# Designing a minibinder against a Kazal-like domain-containing protein from Linum

Target, the Kazal-like domain-containing protein: MALGISLWVLHSKVEAGDICKGISKPDPESCPIYCLITDPVCGADGYTYWCGCVEAMCAETQVVRSGQC

Starting binder: DLLKERDKAFVKRLDAINKMIVDLVRENPGALTDEVQSNFDIFFDQMVNAKKKVKKPDEYLSESEMETILADAQKIIDLILQ

Structure prediction before any mutation:
Amino acid sequence: MALGISLWVLHSKVEAGDICKGISKPDPESCPIYCLITDPVCGADGYTYWCGCVEAMCAETQVVRSGQC
Amino acid sequence: DLLKERDKAFVKRLDAINKMIVDLVRENPGALTDEVQSNFDIFFDQMVNAKKKVKKPDEYLSESEMETILADAQKIIDLILQ
Repeated sequence: MALGISLWVLHSKVEAGDICKGISKPDPESCPIYCLITDPVCGADGYTYWCGCVEAMCAETQVVRSGQC
Repeated sequence: DLLKERDKAFVKRLDAINKMIVDLVRENPGALTDEVQSNFDIFFDQMVNAKKKVKKPDEYLSESEMETILADAQKIIDLILQ
């Protein structure tokens, strides 16, 4: 499939850290994060961070995938 | 330093208010209107600024600032519960 050749974008970018690409580490004063809208991610520690990458970053945990564990 | 302890207690209260607002919305998701969201963004920015001041040794929260933040929080709660 021709889009499979652009696979580099999809194919080679499945790394744990890429899920939070473009998301800045939160100001330490913003932690802990209590969010109105959830955007769950699964941390390397096995916990689901319901407020997304910024919550996992507050906990200093790498995100291993989008979505809940 | 009595003023620093007052300010630390106030920002802990802000954390509790933040969680309460989030819990209220999660119990009633239909209340999450654009108006609630925009007012929450204002409150959140105020909370972060207050926390920064508390960490600085020569800065203190004014009573007017604290009253404004609490009033903004109450407005959000009123909007959710209306």

All structures and binding outcomes here are model predictions, and none was measured in an assay.

## 1. Glu27 to Leu

In this model, mutating Glu27 to Leu in the binder's first helix appeared to leave it no better or worse at binding. The starting binder had no reliable placement on the target, and the leucine found no lasting partner there. The starting sequence remained the working design.

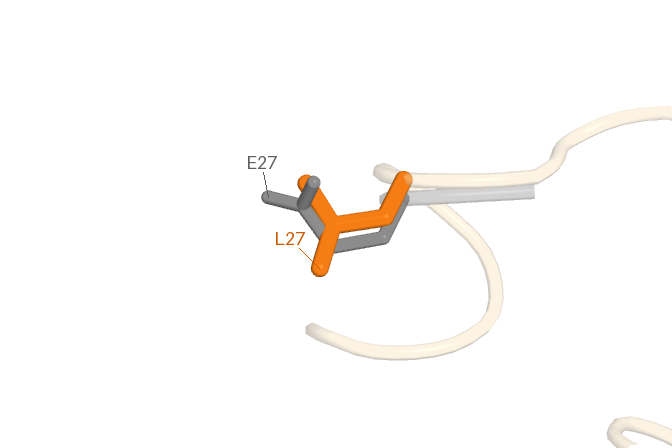
Glu27 to Leu, with the old side chain gray and the new one orange; target residues, blue in these close-ups, are too distant to appear here. These views use one predicted model apiece and draw its polar contacts as dashes; only those that persist from model to model count as bonds in the text.

## 2. Val22 to Ile and Leu32 to Ala

So here's the deal with the Val22 to Ile plus Leu32 to Ala variant: it was predicted to bind worse. The candidate enlarged a hydrophobic side chain in the binder's first helix and trimmed one in the following loop. Neither version docked convincingly, so the loss could not be traced to a contact or to either mutation. Both were dropped.

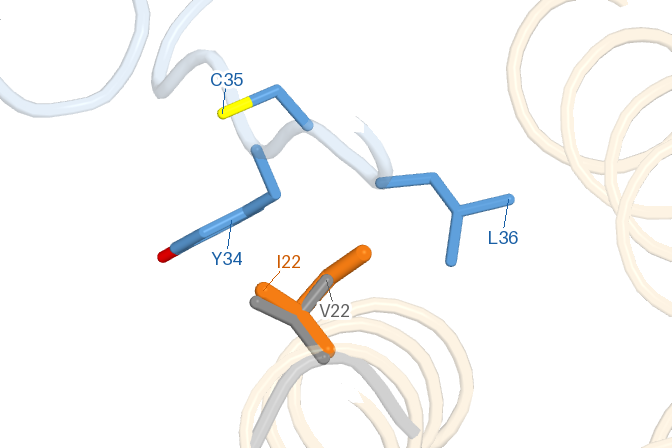
Val22 to Ile near target Tyr34, Cys35 and Leu36, with the old binder overlaid on the new pose.

## 3. Ile21 to Val

A note on Ile21 to Val: it left predicted affinity about where it was. Valine kept the branched, hydrophobic character of this first-helix position with one carbon fewer. The binder's placement stayed uncertain, and the working design kept Ile21.

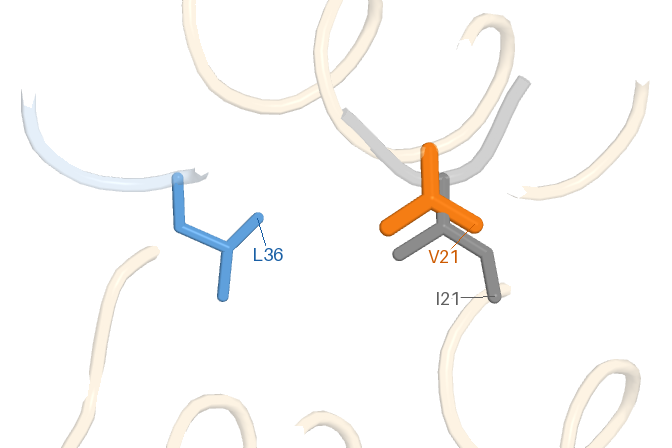
Ile21 to Val, shown with target Leu36.

## 4. Arg26 to Glu and Leu32 to Gln

In this model, Arg26 to Glu together with Leu32 to Gln appeared to make the binder worse at binding. One mutation reversed a charge in the first helix, and the other made a hydrophobic loop residue polar. Either could have mattered, but there was no trustworthy complex in which to check. Neither was kept.

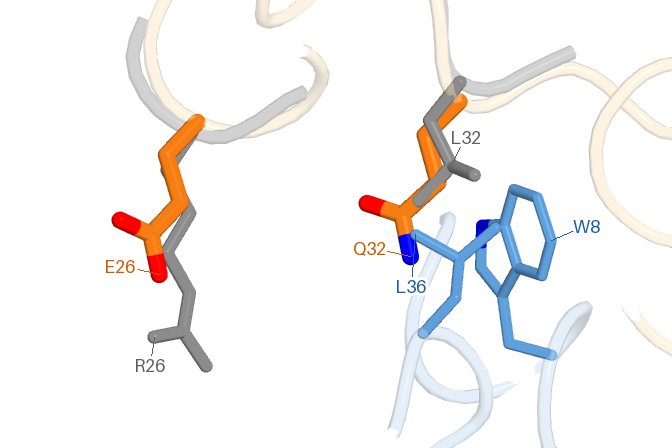
Arg26 to Glu and Leu32 to Gln with target Trp8 and Leu36, the old binder overlaid on the new pose.

## 5. Val22 to Phe

Here's the deal with Val22 to Phe on its own: predicted binding was worse. A large aromatic ring replaced a compact side chain in the first helix, and the model still could not settle where the binder sat. Contacts offered no explanation, and Val22 stayed.

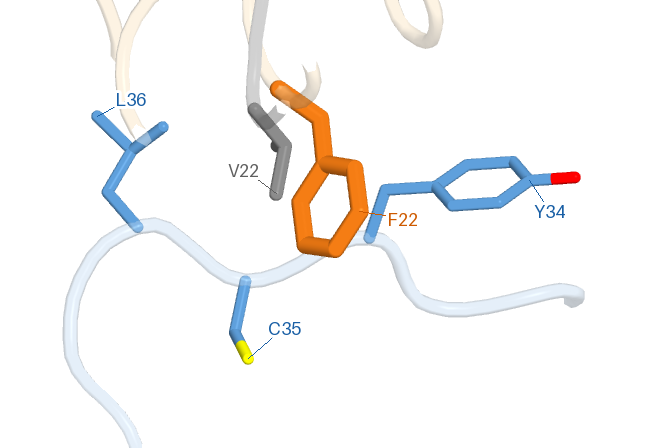
Val22 to Phe beside target Tyr34, Cys35 and Leu36.

## 6. Val22 to Phe and Val48 to Ile

As for Val22 to Phe paired with Val48 to Ile, it weakened predicted affinity. The slightly larger side chain at 48, in the binder's second helix, brought no dependable docking. Since Phe22 alone had already done worse, this said little about Ile48 itself. The pair was discarded.

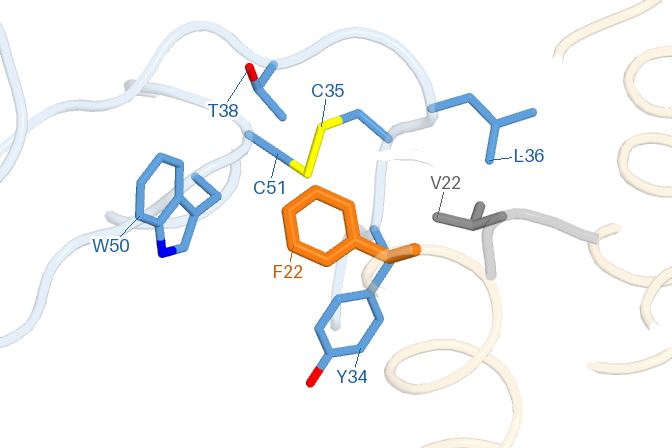
Val22 to Phe among target Tyr34, Cys35, Leu36, Thr38, Trp50 and Cys51.

## 7. Lys51 to Met

In this model, Lys51 to Met appeared to leave the binder worse at binding. Methionine preserved a long, flexible side chain in the second helix but lacked lysine's charged, hydrogen-bonding tip. That tip may have been useful, though neither complex was certain enough to show how. Lys51 was retained.

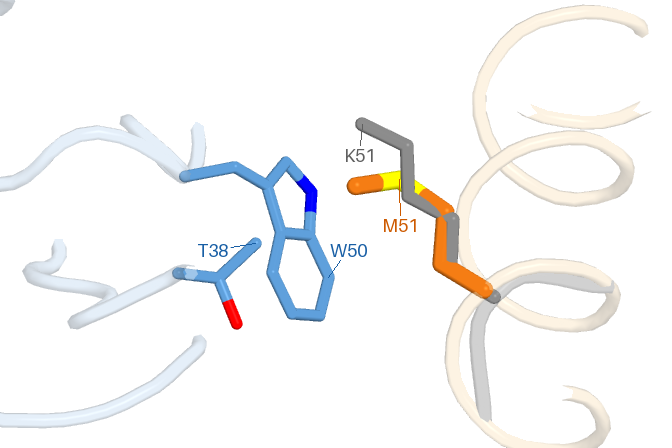
Lys51 to Met near target Thr38 and Trp50, with the old binder superposed on the new pose.

## 8. Val22 to Met

The story with the Val22 to Met variant was that it bound worse in the prediction. Its placement was again unresolved. Isoleucine, phenylalanine and methionine had now all appeared in weaker candidates, hinting that this first-helix position disliked extra bulk, although isoleucine was never tried alone. The working design was unchanged.

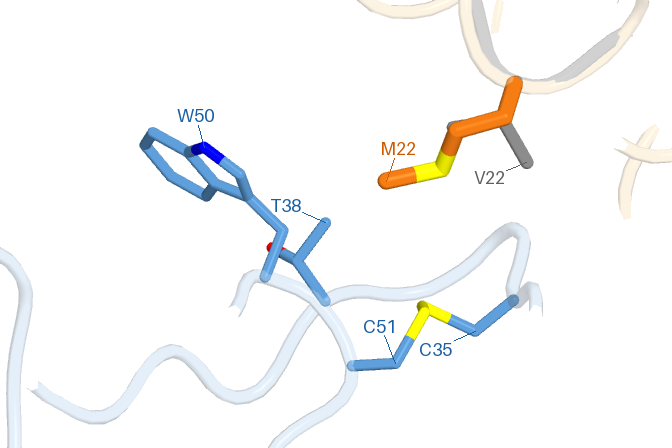
Val22 to Met with target Cys35, Thr38, Trp50 and Cys51, the old binder superposed on the new pose.

## 9. Asp15 to Val and Lys51 to Gln

A note on Asp15 to Val with Lys51 to Gln: predicted affinity fell. The candidate removed a negative charge from the first helix and a positive one from the second, and no clear binding arrangement emerged. The result fitted a preference for lysine at 51, but Val15 could equally have been responsible. Both were dropped.

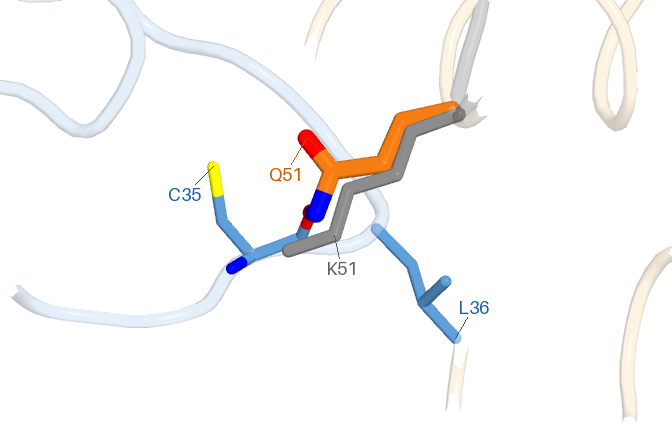
Lys51 to Gln near target Cys35 and Leu36, with the old binder overlaid on the new pose.

## 10. Phe44 to Leu

In this model, Phe44 to Leu appeared to make the binder better at binding. The binder now took up a credible position on the target, yet Leu44, in the second helix, made no consistent target contact itself. The benefit was therefore probably indirect: a smaller hydrophobic side chain may have eased the packing of the helices or cleared room for the target. This candidate became the working design.

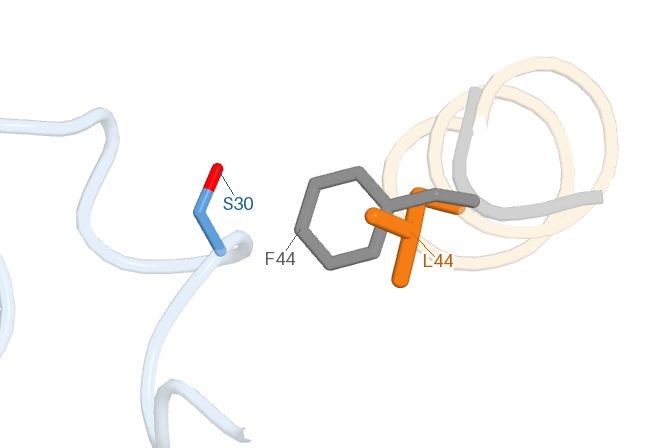
Phe44 to Leu, shown with target Ser30.

## 11. Lys19 to Leu

Here's the deal with the Lys19 to Leu variant: it was predicted to bind worse. In the working design, Lys19 on the first helix lay against target Tyr34, and with leucine the whole placement became uncertain. Lysine's long carbon chain can rest on an aromatic ring while its charged end stays in water, something a shorter, branched leucine may have been unable to mimic. Lys19 stayed.

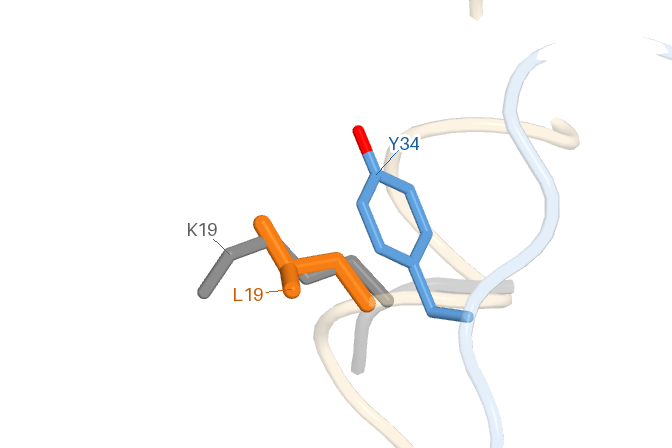
Lys19 to Leu beside target Tyr34.

## 12. Asp15 to Glu and Leu32 to Tyr

As for Asp15 to Glu combined with Leu32 to Tyr, it improved predicted affinity. On the binder's first helix, Asp15 had grazed target Pro32 and Tyr34, while Glu15 only brushed Tyr34. In the binder's loop, Tyr32 rested against target Leu36 and Ile37, just as Leu32 had.

The broader ring may have covered that hydrophobic pair more fully, and glutamate generally suits a helix better than aspartate. Neither mutation was tried alone, so the credit could not be divided. Both entered the working design.

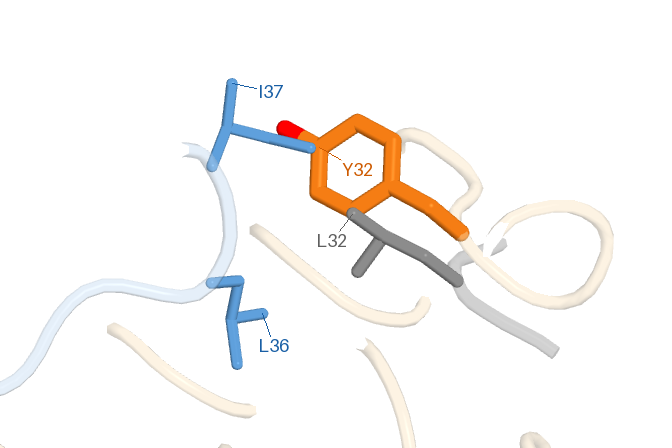
Leu32 to Tyr against target Leu36 and Ile37.

## 13. Tyr32 to Glu

In this model, Tyr32 to Glu appeared to leave the binder far worse at binding. The binder's tyrosine had covered target Leu36 and Ile37, and with glutamate the model no longer found a convincing complex. A carboxylate is costly to pull out of water, and those nonpolar side chains offered nothing to compensate. This suggested that the loop needed a sizeable hydrophobic surface here, consistent with the earlier weaker candidates carrying Ala32 or Gln32. Tyr32 was kept.

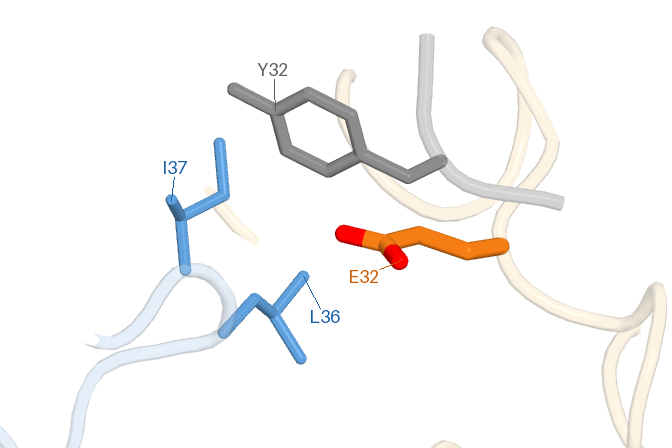
Tyr32 to Glu beside target Leu36 and Ile37.

## 14. Ala9 to Lys

The story with the Ala9 to Lys variant was that predicted binding got far worse. Ala9, early in the first helix, had no persistent contact with the target, yet replacing it left the docking unreliable. The contacts did not explain this, though a long, charged side chain might have disturbed the binder's own fold. The mutation was rejected.

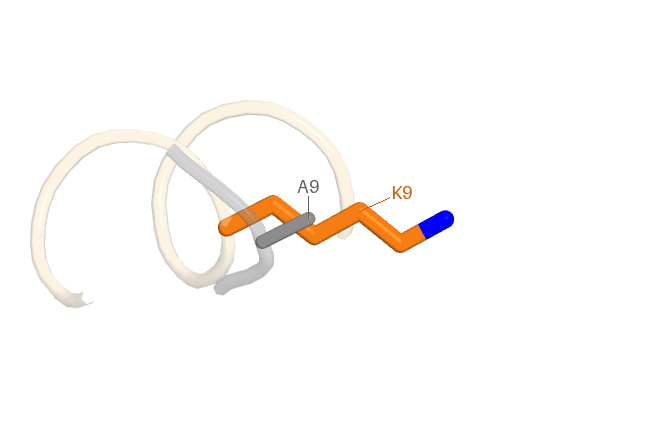
Ala9 to Lys, with no target residue near enough to be drawn.

## 15. Asn18 to Ala

A note on Asn18 to Ala: it greatly improved predicted affinity. Both the old and new side chains at this first-helix position touched target Tyr34. The difference lay on the binder's second helix, where Phe40, Leu44 and Met47 now also met that tyrosine.

Shrinking a polar amide to a methyl group probably opened room for the ring to settle between the helices, in hydrophobic surroundings. Alanine's strong preference for helices may also have helped. Ala18 joined the working design.

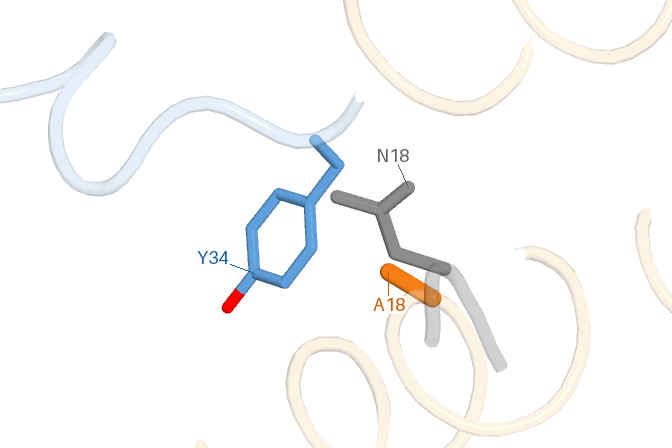
Asn18 to Ala next to target Tyr34.

## 16. Phe40 to Met

In this model, Phe40 to Met appeared to leave the binder no better or worse at binding. From the second helix, Phe40 had reached both target Tyr34 and Leu36, whereas methionine kept only the Leu36 contact. A flexible hydrophobic side chain apparently sufficed, perhaps because other binder residues still surrounded Tyr34. The working design retained Phe40.

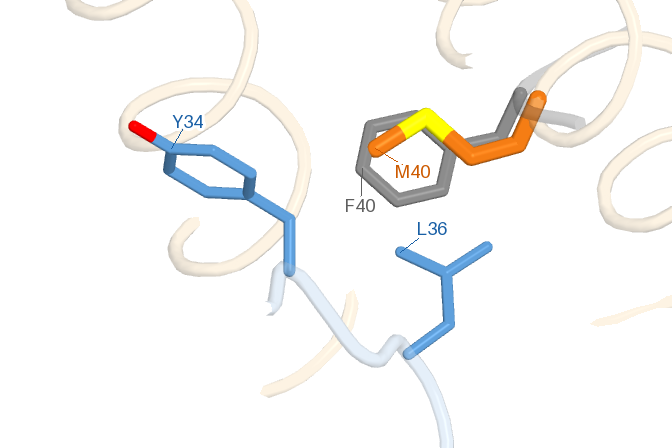
Phe40 to Met with target Tyr34 and Leu36.

## 17. Ala18 to Lys

So here's the deal with the Ala18 to Lys variant: it was predicted to bind worse. Lys18 still touched target Tyr34 and added a hydrogen bond to the backbone of target Pro32, while binder Val22 gained contact with target Cys35 and Leu36. However, binder Phe40, Leu44 and Met47 all lost Tyr34.

Those were the same contacts that had been missing with Asn18, which suggested that a larger, polar residue here kept the ring away from the second helix. The new interactions apparently did not make up for that, and Ala18 stayed.

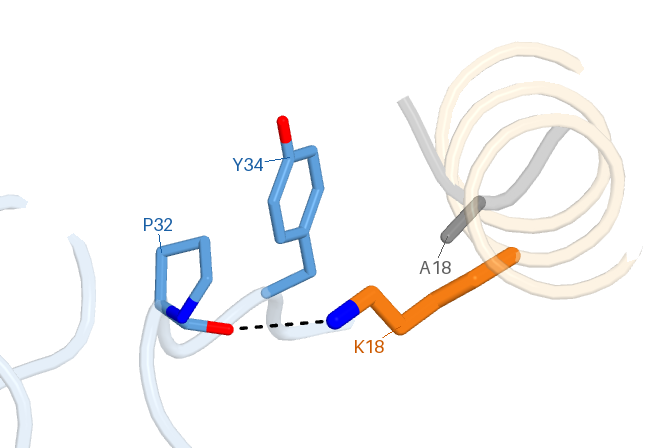
Ala18 to Lys with target Pro32 and Tyr34.

## The best design and what the target wants

The best design carried Asp15 to Glu, Asn18 to Ala, Leu32 to Tyr and Phe44 to Leu. It was predicted to bind far better than the starting binder, with a confidently modelled interface.

Final binder: DLLKERDKAFVKRLEAIAKMIVDLVRENPGAYTDEVQSNFDIFLDQMVNAKKKVKKPDEYLSESEMETILADAQKIIDLILQ

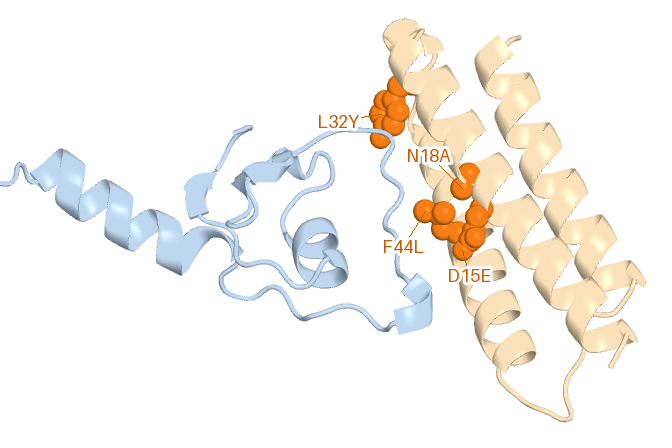
The whole final complex, with the target pale blue, the binder pale orange and the side chains that differ from the start as orange spheres.

Above all, the predictions favored a roomy, largely hydrophobic seat for Tyr34 in the target's loop. Binder Ala18 and Lys19 supplied one side, and Phe40, Leu44 and Met47 the other. Position 18 did best small, 19 preferred lysine to leucine, 44 preferred leucine to phenylalanine, and 40 accepted phenylalanine or methionine.

They also favored nonpolar cover for target Leu36 and Ile37. Binder Tyr32 lay across both, with Val25 and Phe40 joining it on Leu36.

Polar interactions completed the modelled interface. Binder Arg26 and Lys51 hydrogen-bonded to the backbone of target Cys35 and Cys31, respectively. On the target's short helix, binder Val48 met Glu29 and Ser30, while Lys51, Lys52 and Lys55 lay against Glu29, with Lys55 forming a salt bridge. Long, positively charged side chains appeared to suit this region, although only Lys51 among these polar residues was mutated alone.

The predictions argued against a negative charge at binder position 32, larger polar residues at 18, and lysine at 9 despite its lack of target contact. They also discouraged enlarging Val22 or replacing Lys51, though that evidence came from candidates whose placement was uncertain.